How does a binder grip a surface where greasy and charged groups sit side by side? The target is a polymerase nucleotidyl transferase domain-containing protein from Acetobacter, and the strands at this site present a tryptophan among glutamines, an arginine, a glutamate and exposed backbone. Covering such a surface displaces water from polar groups, which then need new partners. The binder is a nanobody. All structures and binding effects described here come from computational prediction, and none has been measured at the bench.

Target sequence: MDAPAVCQALVSWALTQPTVQGVALVGSYARGAARAESDMDIMILTTAPEGYRENGAWVQDVAWPAEMGLPQQIQDEDHGAVWSRRVWFAAKGDEVELSFGLPSWADTTPLDGGTYRVVSDGCRILYDPAALLEKLLRAVRQS

Starting nanobody: DVQLQASGGGSVQAGGSLRLSCVASQNISTFFALGWYRQVPGSQRERVALILNDNIFYAGSVEGRFTISRDNAKNSIYLQMNNLKPEDSAVYYCRANSSFEYWGQGTQVTVSS

The two are predicted to dock like this:
Amino acid sequence: MDAPAVCQALVSWALTQPTVQGVALVGSYARGAARAESDMDIMILTTAPEGYRENGAWVQDVAWPAEMGLPQQIQDEDHGAVWSRRVWFAAKGDEVELSFGLPSWADTTPLDGGTYRVVSDGCRILYDPAALLEKLLRAVRQS
Amino acid sequence: DVQLQASGGGSVQAGGSLRLSCVASQNISTFFALGWYRQVPGSQRERVALILNDNIFYAGSVEGRFTISRDNAKNSIYLQMNNLKPEDSAVYYCRANSSFEYWGQGTQVTVSS
């Protein structure tokens, strides 16, 4: 998939969302190890994660690149501290996984072990209006 | 609780064919996504083929050579692999998605030049 275009669509969407405090690319795309068939992993920090979980309409509000086609199928998974929505797209079967957590997921005192693993495996900041993710990345690098 | 059992891997020479099978412990007609993935040591798992509802998608590197199919009566998913190349050598995993995501244990494919 066109990763820069997808990332740009997510940032544009995040700018319209008053409760979103951070968006990061994680996983293989953040490491530069992704292939065309790789799924894209996104971490979203929000003060209201349950609002996004209970209402799926926002997926359609993201200006996904036209070559992906429309969102066709959704599968949700609860991981405890985060929950995830996997979106399949109609044109090429692209997959995007969006994980939602509270801003405290990015706390550095203490730094959560799960957060450390995600960030250490690869993390690229897409949207960080209060430097929340920047502070997190610095703490992980100094560990 | 769904189990996926992958099989059909083996060693072949370049240009050869193999057919992978994946048998589910439940009726596969309830899954909206069925796929085959592969992984070489030290690399991430990559999608090779996907059935998403009624549509089929292939990785560019295998298109025209590999065919994914399903047999609902046998609760089975297949990957027919033709004109195999050394770069197709990997562990192949089947995947199924419904309310949950399920993975097979993998089957090794080795293609010698």

Residues are numbered sequentially along each chain, without an antibody numbering scheme. Each mutant is made from the best design so far, the template, and compared with it.

Problem: What happens with leucine in place of Phe32, in the binding loop CDR1, and lysine in place of Arg95, in CDR3?

Solution: The mutant underperforms in silico. In the template, Phe32 rests against the target's Gln73 and Trp88, while binder Arg95 forms a salt bridge with target Glu95. The mutant has no reliably predicted binding position. Keeping hydrophobicity and charge is apparently not enough, though either mutation could be responsible.

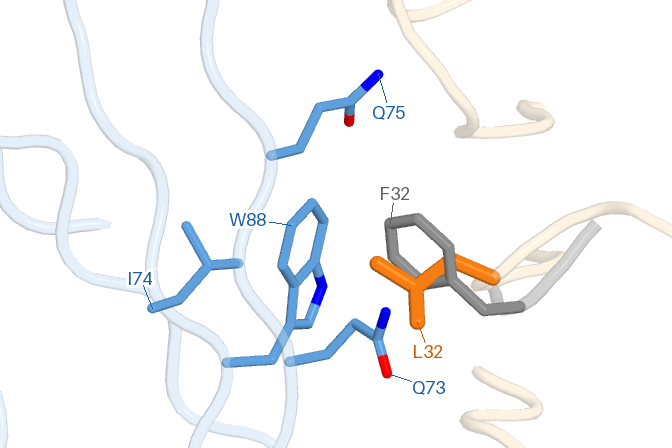
Leucine in place of Phe32, overlaid on the template's pose near target Gln73 and Trp88, with the old side chain gray, the new one orange and target residues blue. Here and below, any dashes link polar atoms that lie close in one sampled model; some don't hold up in repeat predictions, and the text doesn't count them.

Problem: How does the nanobody fare with leucine in place of Phe57, in CDR2, and aspartate in place of Asn97, in CDR3?

Solution: It underperforms the template in silico. Phe57 ordinarily covers target Ala91, Lys92 and Gly93, and Asn97 hydrogen-bonds to target Gln75 while leaning on Trp88. The mutant cannot be placed with confidence. One mutation removes a ring and the other trades a hydrogen-bond donor for a charge, so both are suspects.

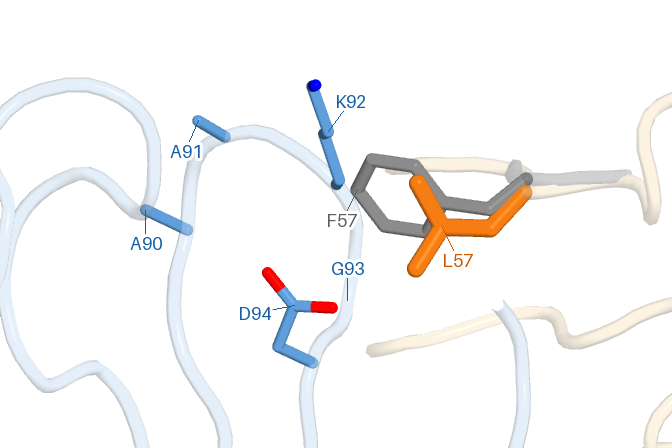
Leucine in place of Phe57, overlaid on the template's pose beside target Ala91, Lys92 and Gly93.

Problem: What if CDR2 carries lysine in place of Leu52 and tyrosine in place of Phe57?

Solution: In silico, this pair underperforms. Leu52 normally nestles against target Gln72 and Trp88, near the stretch that Phe57 covers. Both mutations add polarity to packing side chains, which may explain why no dependable complex emerges.

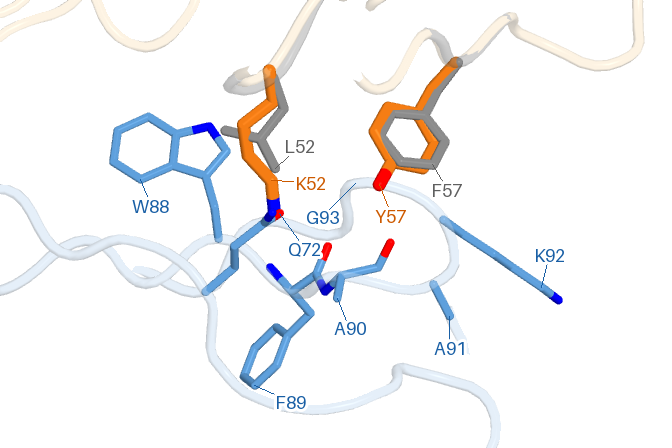
Lysine in place of Leu52 and tyrosine in place of Phe57, overlaid on the template's pose near target Gln72, Trp88 and Lys92.

Problem: What does leucine in place of Phe57 do by itself?

Solution: Alone, it also underperforms in silico. The phenylalanine's contact with target Ala91 to Gly93 gives way to an uncertain placement, even with binder Asn97 intact. A flat ring probably lies along this stretch better than a branched side chain can.

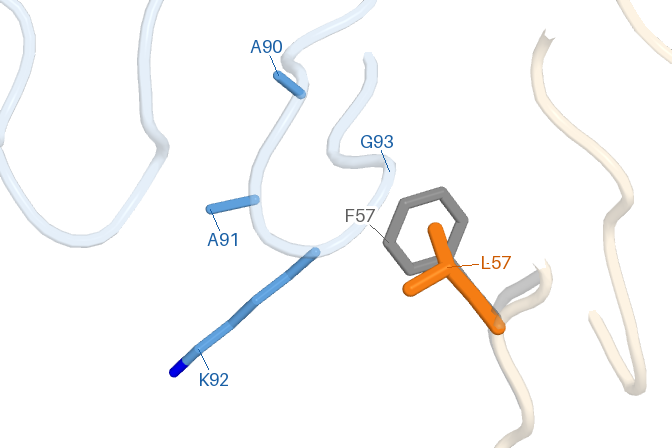
Leucine in place of Phe57, beside target Ala90 to Gly93.

Problem: And tyrosine in place of Phe57, by itself?

Solution: This mutant underperforms in silico too. The ring that covers target Ala91 to Gly93 survives, yet the prediction settles on no trustworthy arrangement. The only addition is a hydroxyl, so its bulk or polarity seems unwelcome.

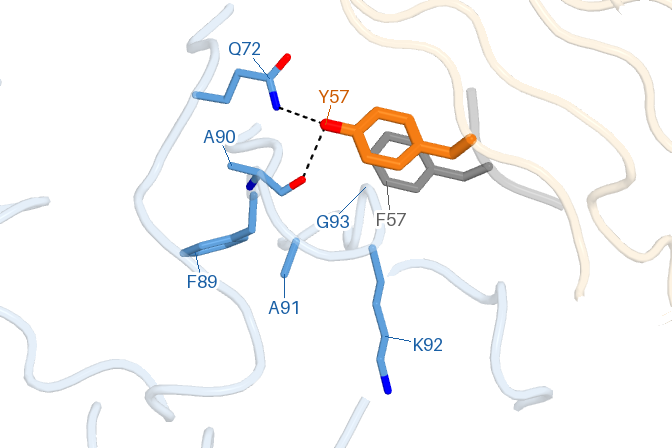
Tyrosine in place of Phe57, with target Gln72 and Phe89 to Gly93.

Problem: What follows from reversing a CDR3 charge, with aspartate in place of Arg95?

Solution: The reversal underperforms in silico. Binder Arg95 lies near the target's positive Arg86 and pairs with its negative Glu95. Aspartate might relieve the first interaction, but it is much shorter and would repel the glutamate. The salt bridge plausibly matters more, although the mutant gives no reliable structure in which to check.

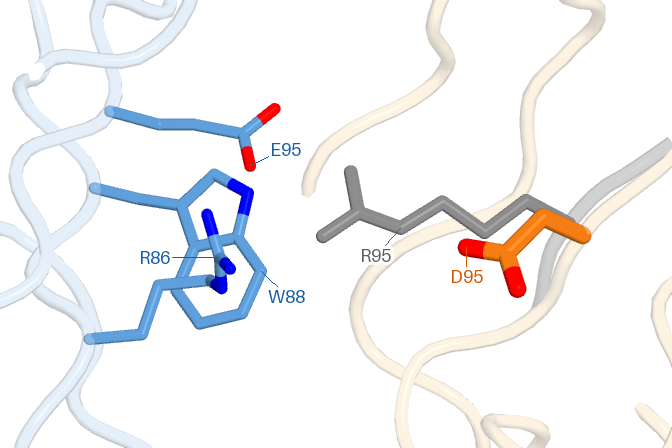
Aspartate in place of binder Arg95, overlaid on the template's pose near target Arg86, Trp88 and Glu95.

Problem: How does CDR3 respond to leucine in place of both Asn97 and Phe100?

Solution: The double mutant underperforms in silico, so the starting design remains the template. Both original residues hydrogen-bond to target Gln75, Phe100 through its backbone, whereas the mutant's position is unresolved. Leucine cannot reproduce asparagine's side-chain bond, which is a possible cause, but the two effects are not separated.

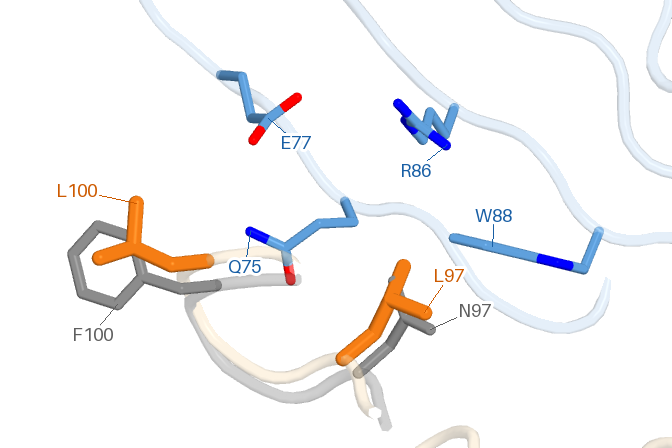
Leucine in place of Asn97 and Phe100, with target Gln75, Arg86 and Trp88.

Problem: What comes of methionine in place of Glu101, in CDR3?

Solution: It outperforms the template in silico by a wide margin. Glutamate makes a salt bridge with target Arg86, and methionine instead lies against that same residue. Arginine offers a hydrocarbon stem and a flat face as well as a charge, and a flexible, nonpolar neighbor may use those surfaces without the cost of stripping water from a carboxylate. This mutant becomes the template.

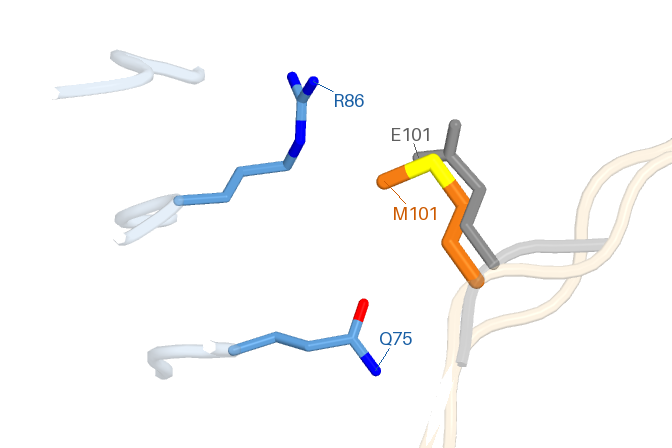
Methionine in place of Glu101, with target Gln75 and Arg86.

Problem: What about threonine in place of Asn55, in CDR2, with arginine in place of Phe100, in CDR3?

Solution: Together they far outperform the template in silico. Asn55 only grazes target Gln72, and Thr55 makes no consistent contact. Arg100 keeps the backbone hydrogen bond to target Gln75, while binder Phe32 loses its packing against that glutamine. These contacts do not explain the gain, and neither mutation can be credited alone. Both join Met101 in the new template.

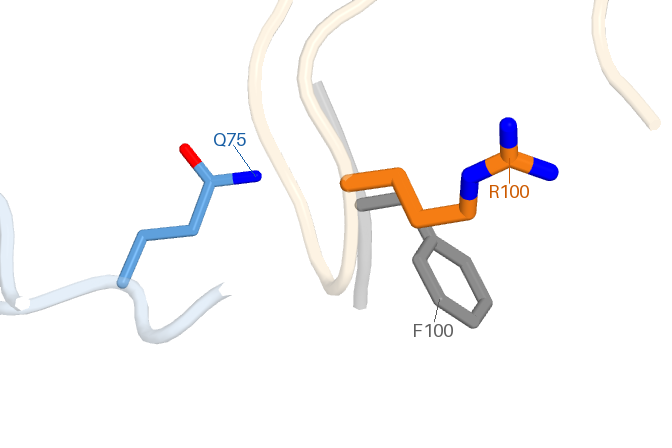
Arginine in place of Phe100, beside target Gln75.

Problem: Suppose CDR2 has isoleucine in place of Leu50 and glycine in place of Phe57: what then?

Solution: The result underperforms in silico. Position 50 only skims target Trp88, Gly93 and Glu95 with either side chain, but glycine reduces the ring's broad coverage to a faint touch on target Lys92. Binder Arg47 also loses its salt bridge to target Glu95. Elsewhere, binder Phe32 meets target Gln75, the backbone of binder Arg45 bonds to target Ser38, and binder Arg38 approaches the like charge of target Arg35. Given the earlier single mutations at 57, the missing ring is the likelier cause.

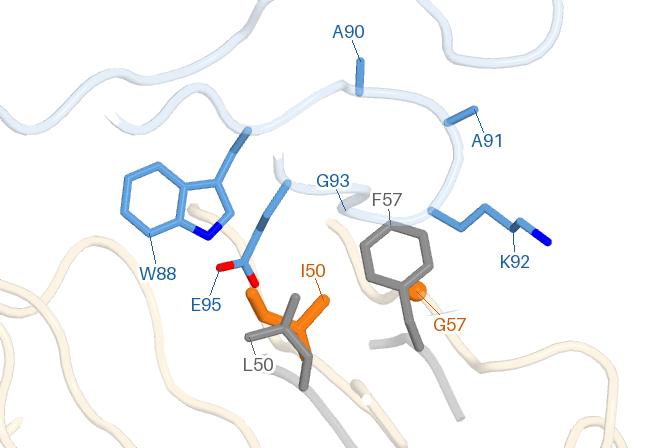
Glycine in place of Phe57 and isoleucine in place of Leu50, with target Trp88, Lys92, Gly93 and Glu95.

Problem: What is the effect of phenylalanine in place of Leu52, in CDR2, and valine in place of Ser98, in CDR3?

Solution: The mutant underperforms severely in silico. Leu52 fits against target Gln72 and Trp88, while Ser98 hardly reaches target Gln75. With both replaced, no convincing complex is predicted. A larger ring may crowd the tryptophan, or the branched valine may disturb its loop.

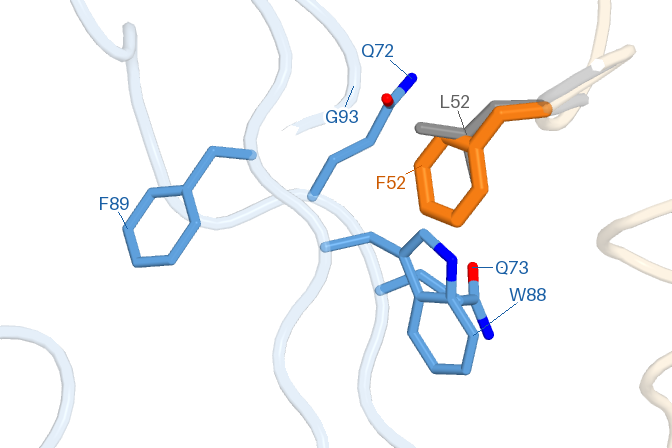
Phenylalanine in place of Leu52, overlaid on the template's pose near target Gln72 and Trp88.

Problem: How does CDR1 take asparagine in place of Phe32?

Solution: In silico it underperforms by a large margin. The ring's contact with target Gln73 and Trp88 is replaced by no clear binding mode. A small amide probably cannot supply the same broad nonpolar surface. The earlier mutant containing Leu32 is also consistent with a preference for a ring here.

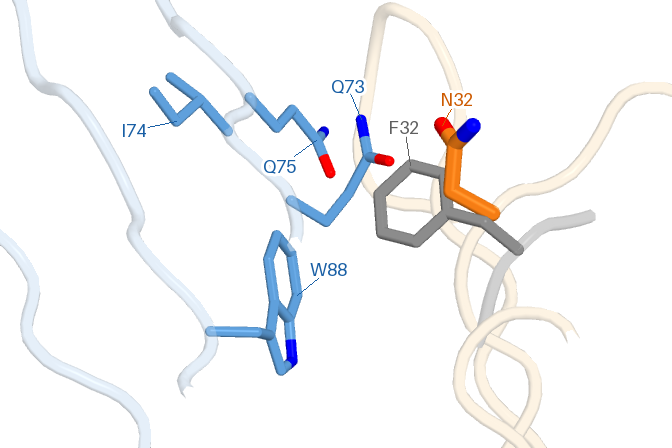
Asparagine in place of Phe32, with target Gln73, Gln75 and Trp88.

Problem: What does asparagine in place of Ser99 do in CDR3?

Solution: It greatly underperforms the template in silico. Serine brushes target Gln75 and Asp76, asparagine brushes only Gln75, and binder Phe32 regains its packing on that glutamine. Such small shifts do not account for so large a loss, though an effect on loop shape is possible.

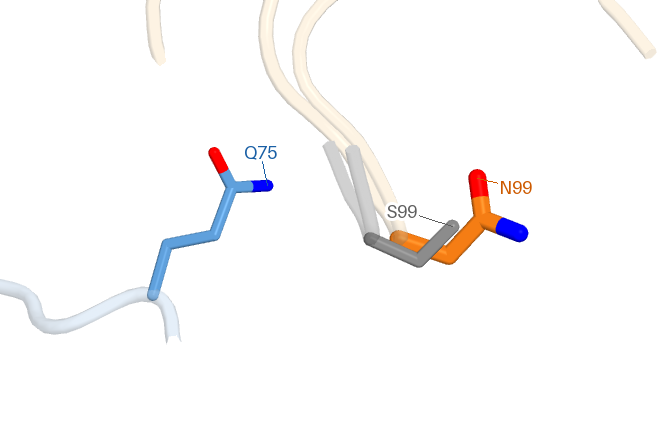
Asparagine in place of Ser99, beside target Gln75.

Problem: How does serine in place of Met101, in CDR3, compare?

Solution: Serine underperforms methionine in silico. It gains a hydrogen bond to target Gln75 but gives up the packing against target Arg86. Methionine is thus favored over both a charged and a small polar residue, suggesting that nonpolar contact is worth more here than either polar bond.

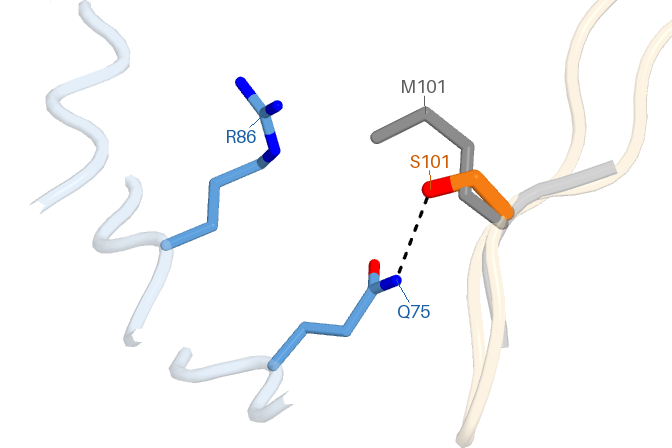
Serine in place of Met101, with target Gln75 and Arg86.

Problem: What results from alanine in place of Leu52, in CDR2, and aspartate in place of Ser99, in CDR3?

Solution: This combination underperforms heavily in silico. Its placement is too uncertain for contacts to be read. Alanine probably falls short of target Gln72 and Trp88, which leucine reaches, and aspartate would put a negative charge where serine skirts target Asp76. Either could do the damage.

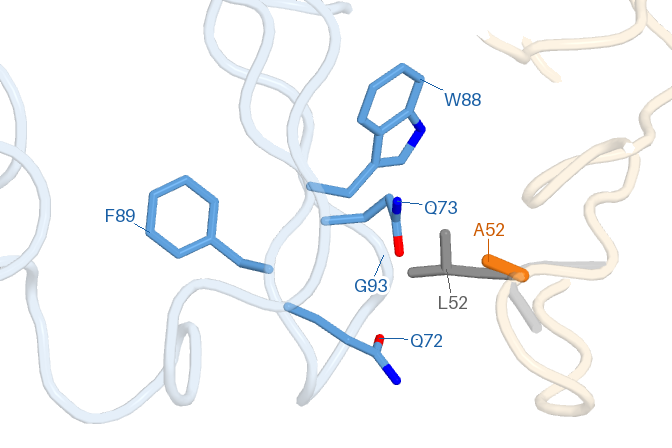
Alanine in place of Leu52, overlaid on the template's pose near target Gln72 and Trp88.

Problem: On the current template, what happens with tyrosine in place of Phe57, in CDR2?

Solution: The mutant underperforms sharply in silico. This time the contacts can be read: tyrosine hydrogen-bonds to the backbone of target Ala90 and packs there instead of on Ala91, while retaining Lys92 and Gly93. Binder Phe32 and Leu52 gain contacts with target Gln75 and Gln73, respectively. Added contacts need not mean better predicted binding. Perhaps accommodating the hydroxyl moves the ring from its best seat, which would fit the loss on both templates.

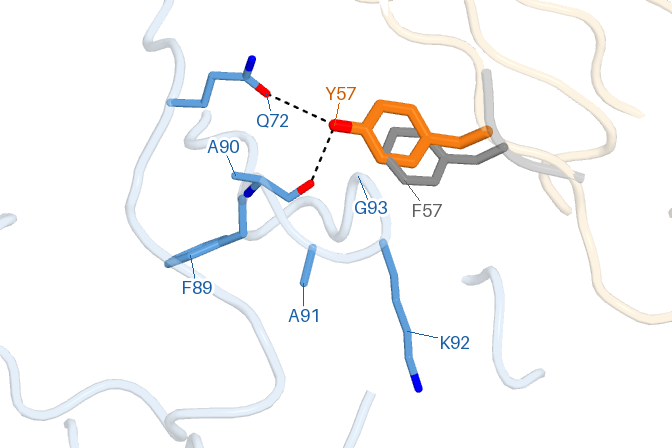
Tyrosine in place of Phe57, with target Ala90, Ala91, Lys92 and Gly93.

The best design has threonine in place of Asn55, arginine in place of Phe100 and methionine in place of Glu101. It far outperforms the starting nanobody in silico, and its interface is predicted with confidence.

Final sequence: DVQLQASGGGSVQAGGSLRLSCVASQNISTFFALGWYRQVPGSQRERVALILNDTIFYAGSVEGRFTISRDNAKNSIYLQMNNLKPEDSAVYYCRANSSRMYWGQGTQVTVSS

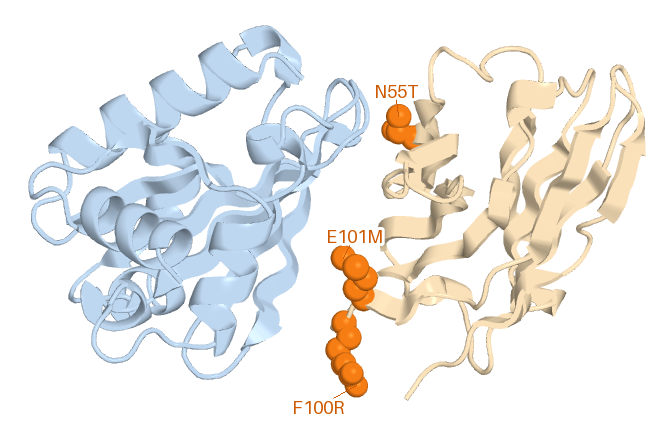
The whole final complex, with the target pale blue, the binder pale orange and the side chains that differ from the start as orange spheres.

What, then, does this target want? The predictions favor closely fitted nonpolar side chains: Phe32 and Leu52 around target Trp88, Phe57 along target Ala91 to Gly93, and methionine at 101 against target Arg86. They also favor Thr55 and Arg100, although only as a tested pair. The evidence for Leu52 likewise comes from double mutants.

Around that packing, the modelled interface supplies polar partners. Binder Tyr37, Arg47 and Arg95 engage target Glu95, while Asn97 and the backbone of Arg100 hold target Gln75. In the framework, Gln44 bonds to target Arg31 and Glu46 pairs with target Arg35, though no mutation tests the framework.

The predictions argue against shrinking the ring at binder position 57 or adding a hydroxyl to it, placing a small polar residue at 32 or 101, reversing the charge at 95, and exchanging Ser99 for asparagine. At positions 57 and 101, they favor a well-fitted nonpolar side chain even over one that offers a hydrogen bond or a salt bridge.